# Designing an antibody against an inositol monophosphatase family protein: questions and answers

Target, an inositol monophosphatase family protein: MTQRLHLVFGGELVTPERTEFKNVDDIHIVGMFPDYQSAHDAWKAEAQRTVDNAHMRYFIAHIHRLRDEEAEASPTEELG

Starting antibody Fv, heavy chain (HC) then light chain (LC), each numbered sequentially from its first residue: VH: EVKLVESGGGLVQPGGSLRLSCATSGFTFSNYHMAWVRQPPGKALEWLAFIFMAAYEGTTDYSASVKGRFTISRDNSQSILYLQMNTLRAEDSATYYCARHEFGGGSYVYWGQGTLVTVSA VL: QVLMTQTPLSLPVSLGDQASISCRSSQSLLNSKGNNKLEWYLQKPGQSPKLLIYKASNRASGVPDRFSGSGSGTDFTLKISRVEAEDLGVYYCFQGAGFPRTFGGGTKLEIK

The predicted pose of the binder on its target:
Amino acid sequence: MTQRLHLVFGGELVTPERTEFKNVDDIHIVGMFPDYQSAHDAWKAEAQRTVDNAHMRYFIAHIHRLRDEEAEASPTEELG
Amino acid sequence: EVKLVESGGGLVQPGGSLRLSCATSGFTFSNYHMAWVRQPPGKALEWLAFIFMAAYEGTTDYSASVKGRFTISRDNSQSILYLQMNTLRAEDSATYYCARHEFGGGSYVYWGQGTLVTVSA
Amino acid sequence: QVLMTQTPLSLPVSLGDQASISCRSSQSLLNSKGNNKLEWYLQKPGQSPKLLIYKASNRASGVPDRFSGSGSGTDFTLKISRVEAEDLGVYYCFQGAGFPRTFGGGTKLEIK
Repeated sequence: MTQRLHLVFGGELVTPERTEFKNVDDIHIVGMFPDYQSAHDAWKAEAQRTVDNAHMRYFIAHIHRLRDEEAEASPTEELG
Repeated sequence: EVKLVESGGGLVQPGGSLRLSCATSGFTFSNYHMAWVRQPPGKALEWLAFIFMAAYEGTTDYSASVKGRFTISRDNSQSILYLQMNTLRAEDSATYYCARHEFGGGSYVYWGQGTLVTVSA
Repeated sequence: QVLMTQTPLSLPVSLGDQASISCRSSQSLLNSKGNNKLEWYLQKPGQSPKLLIYKASNRASGVPDRFSGSGSGTDFTLKISRVEAEDLGVYYCFQGAGFPRTFGGGTKLEIK
């Protein structure tokens, strides 16, 4: 199976409506995951754990896409 | 004033489908998680379904009793919460409440008045 | 799924009595911040549920101080020091520690 790396991270935002972290030094790095499903499971677990805090927010970064973009970049895909 | 109003209940045959709505006002709907809770006549409250606020769009969770048959969704532009109920069974007969999930400690302070669903041949 | 067990199922009282309702969970409700994610709700006939207690012992806004919650981990108690007519109805415990969320089976507080 092809490994497609995903990074899960999160922390407190300045406001719930924006993606600015209150303190970048306090960002929680949950982990790197070999596929989307394992990353999503970890992300959802953190979203559920912090559900009572309006300012906590977790993200999935699709790290594998950095390699895909270098290998498969196309002028038509860049228009989107 | 925070207001939640359920609608869409009624009589439906087993195996049928029904969509419930929860119209909301008095708050910024997209900033809140929402839930559905039901109560069969004369029985206990049953937590059913949960949808995260808009920032977590698409994220939900369900009780085992309805997972795969019911779908919670939201229209953030209209401030409406939905529950799509498929493959209805007699045991799904209940009053259905929507509730706003609070932050800071208590879960459900604001509830609608409920809408009655009766599944009967 | 976390099982919530309430006792008794029915609690007949006279007005002015103290009432005590027990709730036990199949898993600890203590979260990593040291909070017990246990709530108590009252539902009067024909009404929506009303939050009374959150985090095991905190009274919600507008809830009289004759209501008190205690307990930790898996074992929780709601006490009403002097029952009034407006306190009659069905009490539910609720866990907010895990998904899916779960209610207890209810305790009906009624006049003897």

The structures and the changes in binding described here are computed by a model; none of them has been measured.

## 1. HC F52->V

Problem: F52 sits in CDR-H2 of the HC. The substitution F52->V swaps a large aromatic ring for a small aliphatic side chain. How does the mutant compare with the starting design, which is the first running best?

Solution: Predicted affinity falls sharply, and the running best keeps F52. The phenylalanine lies against A47, Q48 and V51 of the target. The valine has no reliably predicted position there. A likely reason is size: valine is too small to cover the same surface.

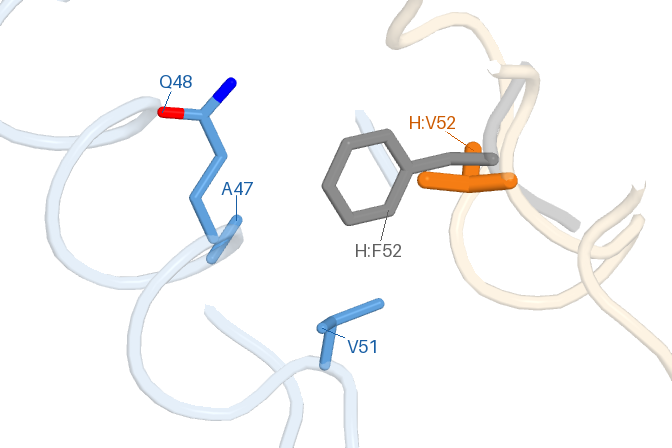
Close-up of HC F52->V, with the old side chain in gray, the new one in orange and target residues A47, Q48 and V51 in blue. Dashes in these pictures mark polar contacts in a single prediction; the description keeps to bonds found in a majority of the models.

## 2. HC E102->N with HC F103->V

Problem: Two neighbors in CDR-H3 change together. E102->N removes a negative charge, and F103->V shrinks an aromatic side chain. Does the pair help?

Solution: No, the double mutant is predicted to bind worse, so neither substitution is kept. F103 covers target residues D52, N53 and A54, whereas V103 reaches only A54. E102 makes only marginal contact with target D52, and N102 makes none that lasts. H101 gains a hydrogen bond to D52, but H33 and Y56 lose bonds to the target's backbone. The smaller side chain at 103 may account for much of this, though the pair alone cannot show it.

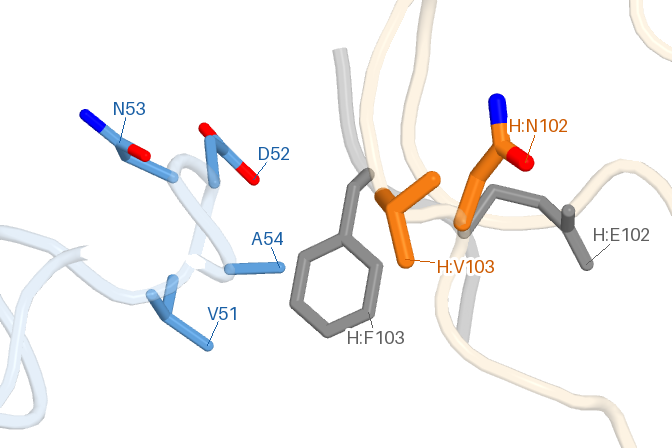
Close-up of HC F103->V and E102->N, with target residues V51, D52, N53 and A54.

## 3. HC F50->Y with LC K37->R

Problem: F50->Y, in CDR-H2, adds a hydroxyl to an aromatic ring. K37->R, in CDR-L1 of the LC, exchanges one positive side chain for another. Can such conservative substitutions improve the design?

Solution: The double mutant underperforms the running best in silico, and both original residues stay. Yet the listed contacts look unchanged: residue 50 still rests on target V51, and residue 37 still forms a salt bridge with target D52. These contacts don't explain the loss, nor do they show which substitution causes it.

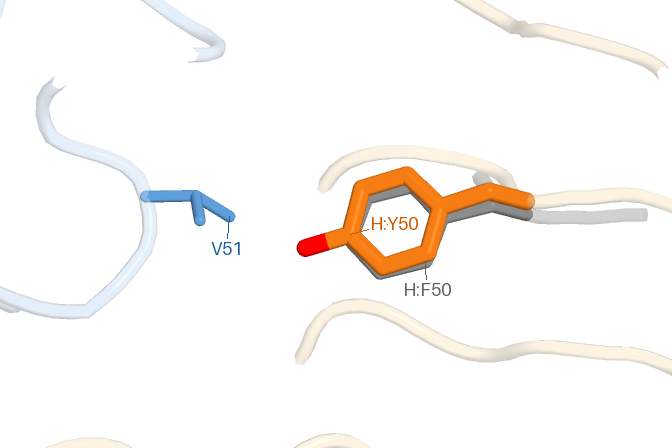
Close-up of HC F50->Y, with target residue V51.

## 4. HC F52->N

Problem: Position 52 of CDR-H2 changes again, this time from phenylalanine to asparagine, which is smaller and polar. What happens?

Solution: Predicted affinity is much lower, and F52 stays. Where the ring covered A47, Q48 and V51 of the target, N52 only grazes V51. Hydrogen bonds from N31 to target E17 and from Y56 to the backbone of target M56 disappear too. Asparagine probably offers too little nonpolar surface for this spot.

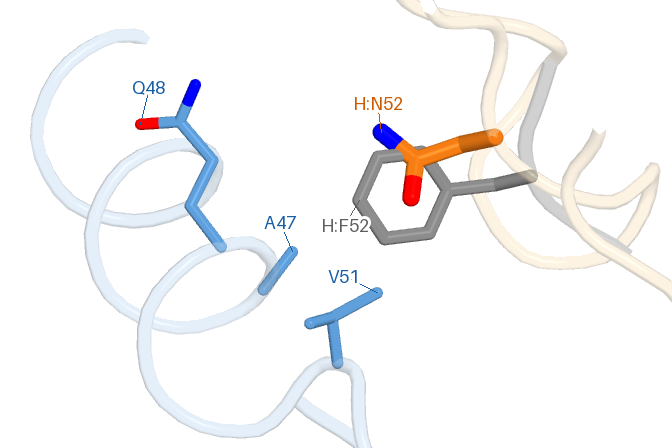
Close-up of HC F52->N, with target residues A47, Q48 and V51.

## 5. HC A55->L

Problem: A55 is a small residue in CDR-H2. The substitution A55->L gives it a bulkier, greasy side chain. Is more bulk useful here?

Solution: Not according to the model: this mutant is predicted to bind worse, and A55 remains. Both alanine and leucine lie against target R57, so the extra bulk adds no new partner. Meanwhile, HC N31 loses its hydrogen bond to target E17. Leucine also brings no charge or polar group to pair with the arginine, which may be part of the reason.

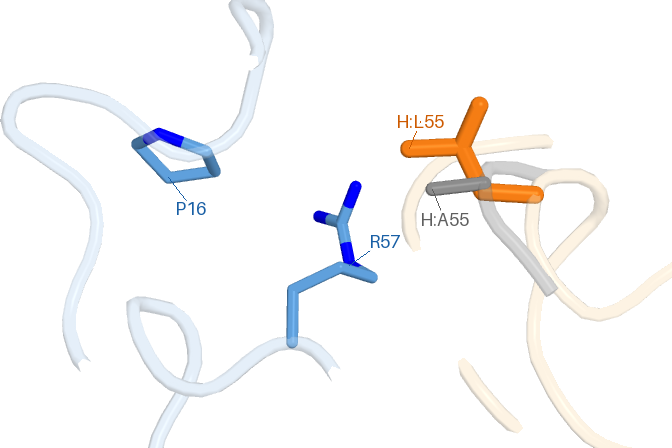
Close-up of HC A55->L, with target residues P16 and R57.

## 6. LC G98->D

Problem: G98 lies in CDR-L3 of the LC. The substitution G98->D puts a negatively charged side chain where there was none. Does it matter?

Solution: It does, and predicted affinity rises. D98 is carried forward in the new running best. Neither the glycine nor the aspartate holds a steady contact with the target, so the contacts leave this gain unexplained.

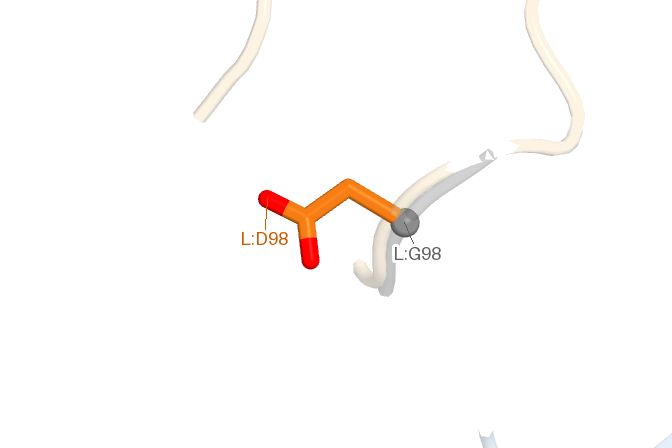
Close-up of LC G98->D, where no target residue is close enough to be drawn.

## 7. HC F50->L with LC F99->D

Problem: Two aromatic residues are replaced at once. F50->L, in CDR-H2, leaves a smaller aliphatic side chain, and F99->D, in CDR-L3, leaves a charged one. Can the interface do without both rings?

Solution: The double mutant falls far below the running best in predicted affinity, and both phenylalanines are retained. F50 touches target V51, while F99 covers target Q48 and V51. Neither replacement settles into a dependable predicted position. A charged aspartate is a poor match for nonpolar V51, which may contribute, but the two effects can't be separated.

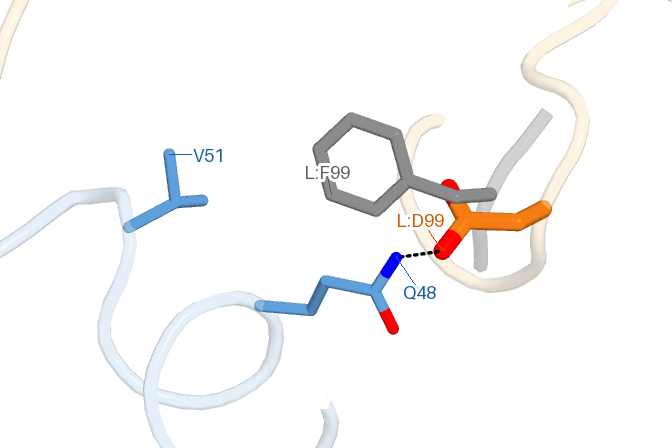
Close-up of LC F99->D, with target residues Q48 and V51.

## 8. HC G58->N with HC G105->I

Problem: Two glycines gain side chains. G58->N is in CDR-H2 and G105->I is in CDR-H3. How does the pair fare?

Solution: The double mutant outperforms the running best in silico, so N58 and I105 join LC D98 in the design. The contacts offer no explanation. Residue 58 has no steady contact with the target before or after, and residue 105 gives up only a marginal one with target D52. Which substitution helps remains open.

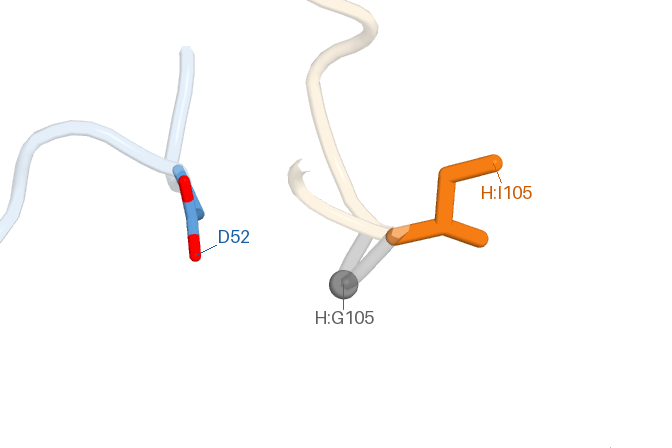
Close-up of HC G105->I, with target residue D52.

## 9. HC N31->E with HC Y56->H

Problem: N31->E adds a negative charge in CDR-H1. Y56->H, in CDR-H2, replaces one aromatic ring with a smaller one. Where does this leave the design?

Solution: Predicted affinity is essentially unchanged, and the running best keeps N31 and Y56. E31 sits near target E17, a like charge that should be unfavorable. H56 still lies against target W43 and R57, but it loses A47 and the hydrogen bonds to the backbone of M56 and Y58. HC E57 gains contact with W43, which may offset part of the cost.

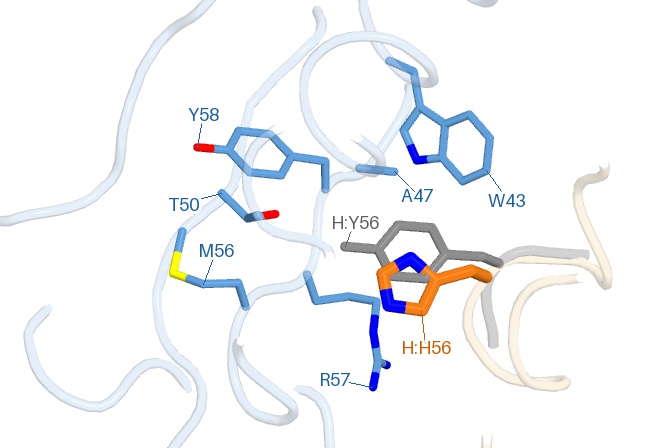
Close-up of HC Y56->H, with target residues W43, A47, T50, M56, R57 and Y58.

## 10. HC A55->D

Problem: Position 55 in CDR-H2 changes once more, from alanine to negatively charged aspartate. Does charge do what bulk did not?

Solution: The mutant is predicted to bind about as well as the running best, which keeps A55. D55 still lies against target R57 and adds a salt bridge to it. That is sound charge pairing, yet it brings no net gain. One possibility is that the cost of stripping water from both charges cancels the benefit.

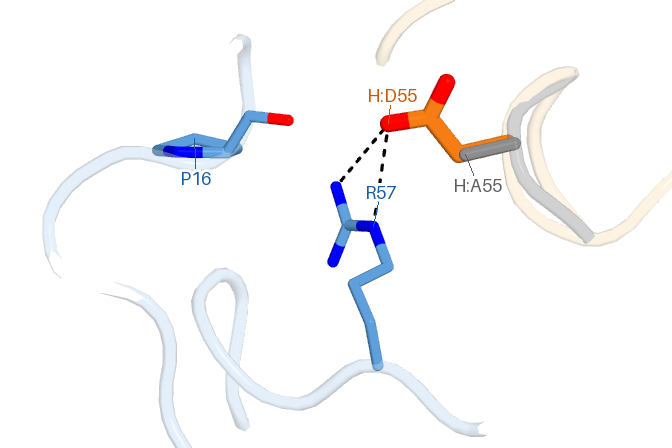
Close-up of HC A55->D, with target residues P16 and R57.

## 11. HC F103->V

Problem: The CDR-H3 substitution F103->V returns, now without a change at E102. What does it do alone?

Solution: Predicted affinity drops steeply, and F103 stays. As before, valine keeps A54 but loses D52 and N53 of the target. The hydrogen bond from H33 to the backbone of V51 and the salt bridge from D61 to K44 also vanish. This mutant shows that shrinking residue 103 is harmful by itself in the model, probably because valine covers less surface.

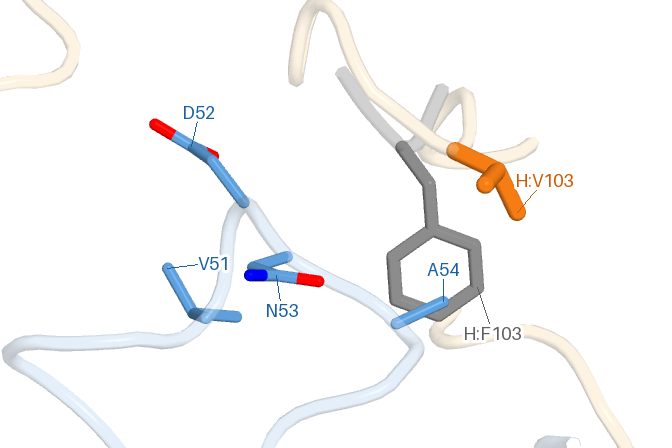
Close-up of HC F103->V, with target residues V51, D52, N53 and A54.

## 12. HC Y56->L with LC F99->Y

Problem: Y56->L removes an aromatic ring from CDR-H2, while F99->Y adds a hydroxyl to one in CDR-L3. Is the combination an improvement?

Solution: It is predicted to bind worse, so both original residues stay. L56 still touches target W43 and A47, but it loses R57 and the hydrogen bonds to the backbone of M56 and Y58. Y99 keeps target Q48 but not V51. Leucine cannot make the side-chain hydrogen bonds that tyrosine can, a plausible part of the loss, though the pair leaves the blame unassigned.

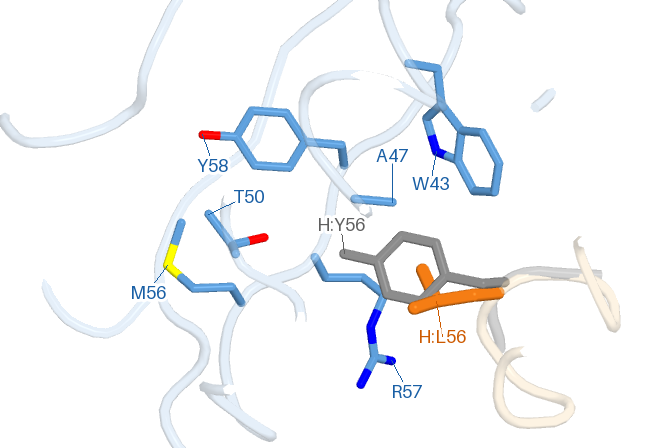
Close-up of HC Y56->L, with target residues W43, A47, T50, M56, R57 and Y58.

## 13. HC F52->N

Problem: F52->N is tried again in CDR-H2, now alongside LC D98 and HC N58 and I105. Does the new background rescue it?

Solution: No: predicted affinity is again far lower, and F52 remains. This time N52 forms a hydrogen bond to target Q48, but the broad contact with A47, Q48 and V51 is gone, as is T59's contact with K44. One polar bond apparently does not make up for the lost aromatic surface.

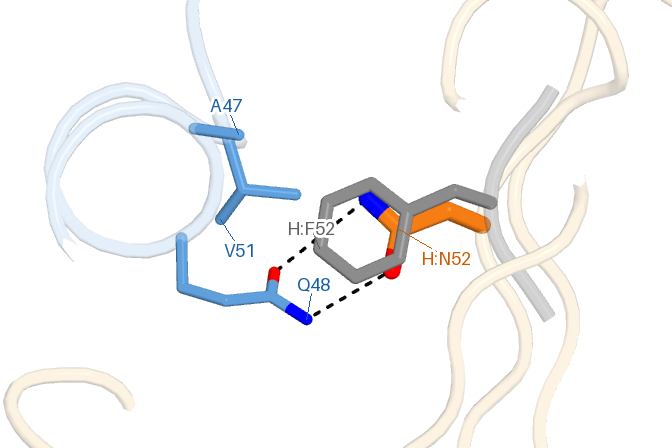
Close-up of HC F52->N in the updated design, with target residues A47, Q48 and V51.

## 14. HC F52->Y with HC H101->R

Problem: F52->Y keeps an aromatic ring in CDR-H2 and adds a hydroxyl. H101->R puts a longer, positively charged side chain in CDR-H3. What does the pair achieve?

Solution: Predicted affinity barely moves, and the running best keeps F52 and H101. Y52 lies against K44, A47 and V51 of the target, exchanging Q48 for K44. R101 gains a salt bridge with target D52 but loses the contact with V51 that H101 had. These gains and losses may roughly balance.

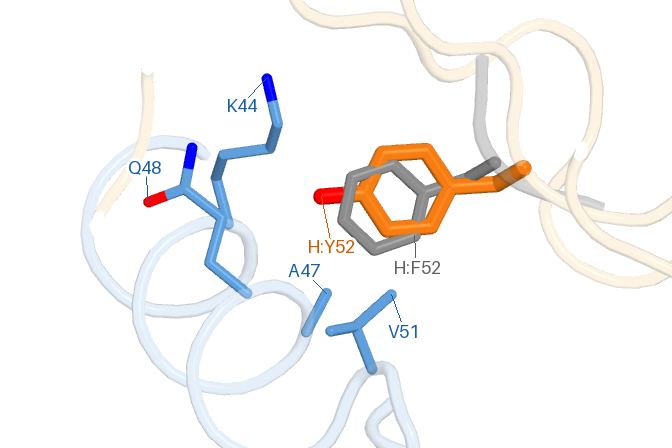
Close-up of HC F52->Y, with target residues K44, A47, Q48 and V51.

## 15. HC F52->Y with LC S32->D

Problem: F52->Y appears again, now paired with S32->D, which places a negative charge in CDR-L1. Does the new partner change the result?

Solution: This double mutant is predicted to bind better, and Y52 and LC D32 are both carried forward. Y52 makes the same contacts as in the previous mutant. S32 only brushes target R49, whereas D32 lies against it and forms a salt bridge. Opposite charges make that a sensible source of the gain, but F52->Y is never tested alone, so the credit stays shared.

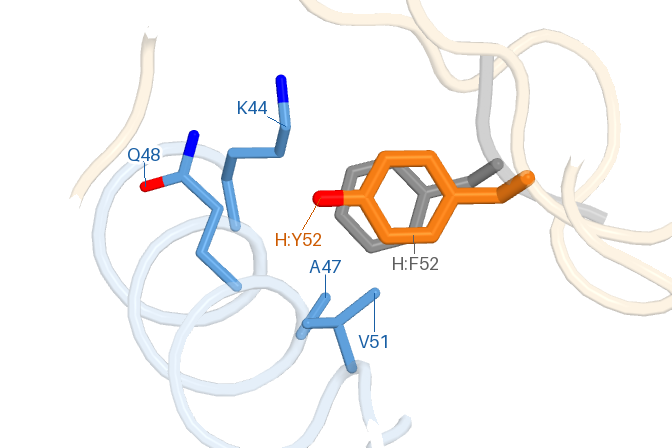
Close-up of HC F52->Y, tested together with LC S32->D, with target residues K44, A47, Q48 and V51.

## 16. HC G104->Y

Problem: G104->Y gives a CDR-H3 glycine a large aromatic side chain. Can it add to the interface?

Solution: Predicted affinity stays level, and G104 is kept. The backbone-to-backbone hydrogen bond with target D52 survives, and Y104 also touches N53 and bonds to H55. The added contacts bring no predicted advantage, perhaps because holding a flexible loop and a large side chain in place has its own cost.

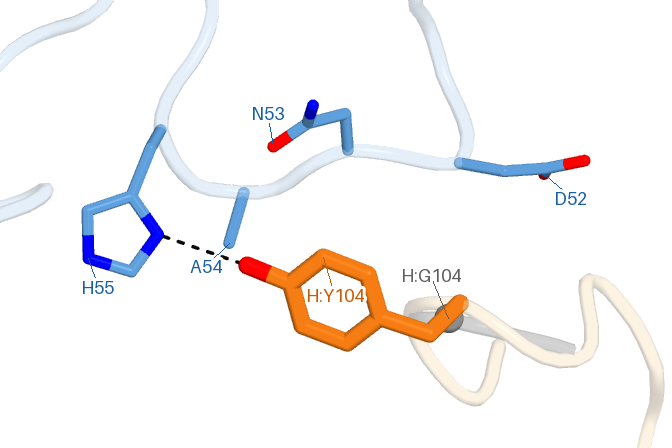
Close-up of HC G104->Y, with target residues D52, N53, A54 and H55.

## The final design

The overall best carries HC F52->Y, G58->N and G105->I, with LC S32->D and G98->D. Its predicted affinity is far higher than that of the starting design.

Final antibody Fv, HC then LC: VH: EVKLVESGGGLVQPGGSLRLSCATSGFTFSNYHMAWVRQPPGKALEWLAFIYMAAYENTTDYSASVKGRFTISRDNSQSILYLQMNTLRAEDSATYYCARHEFGIGSYVYWGQGTLVTVSA VL: QVLMTQTPLSLPVSLGDQASISCRSSQSLLNDKGNNKLEWYLQKPGQSPKLLIYKASNRASGVPDRFSGSGSGTDFTLKISRVEAEDLGVYYCFQGADFPRTFGGGTKLEIK

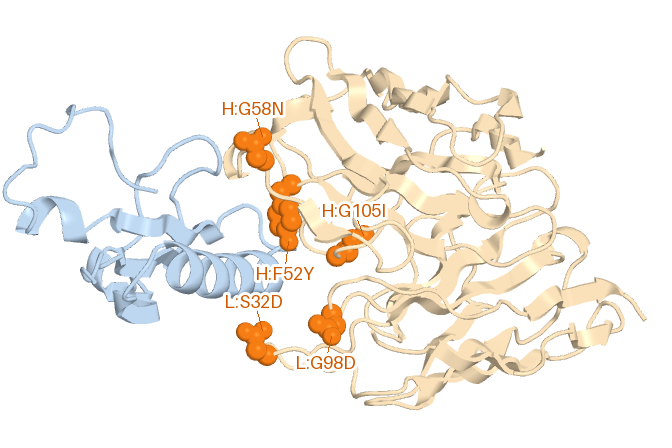
The whole final complex, with the target in pale blue, the antibody in pale orange and the side chains that differ from the start as orange spheres.

## What this target wants from a binder

The predictions favor an aromatic core. HC position 52 needs a broad ring against target A47 and V51: valine and asparagine both fail badly, while tyrosine is accepted in two pairs. HC 103 wants phenylalanine over D52, N53 and A54, since valine alone costs a great deal. Phenylalanine also looks best at HC 50 and LC 99, and tyrosine at HC 56, but their replacements were tested only in pairs, so that advice is less certain.

Around this core, charge should match charge. LC K37 pairs with target D52, and LC D32 pairs with R49, probably to good effect. At HC 55, beside R57, alanine or aspartate suits the model better than leucine. LC D98 helps by itself, and HC N58 and I105 help as a pair, for reasons the contacts do not reveal.

What to avoid, on these predictions, is shrinking the rings at HC 52 or 103, or expecting one new hydrogen bond or salt bridge to guarantee a gain.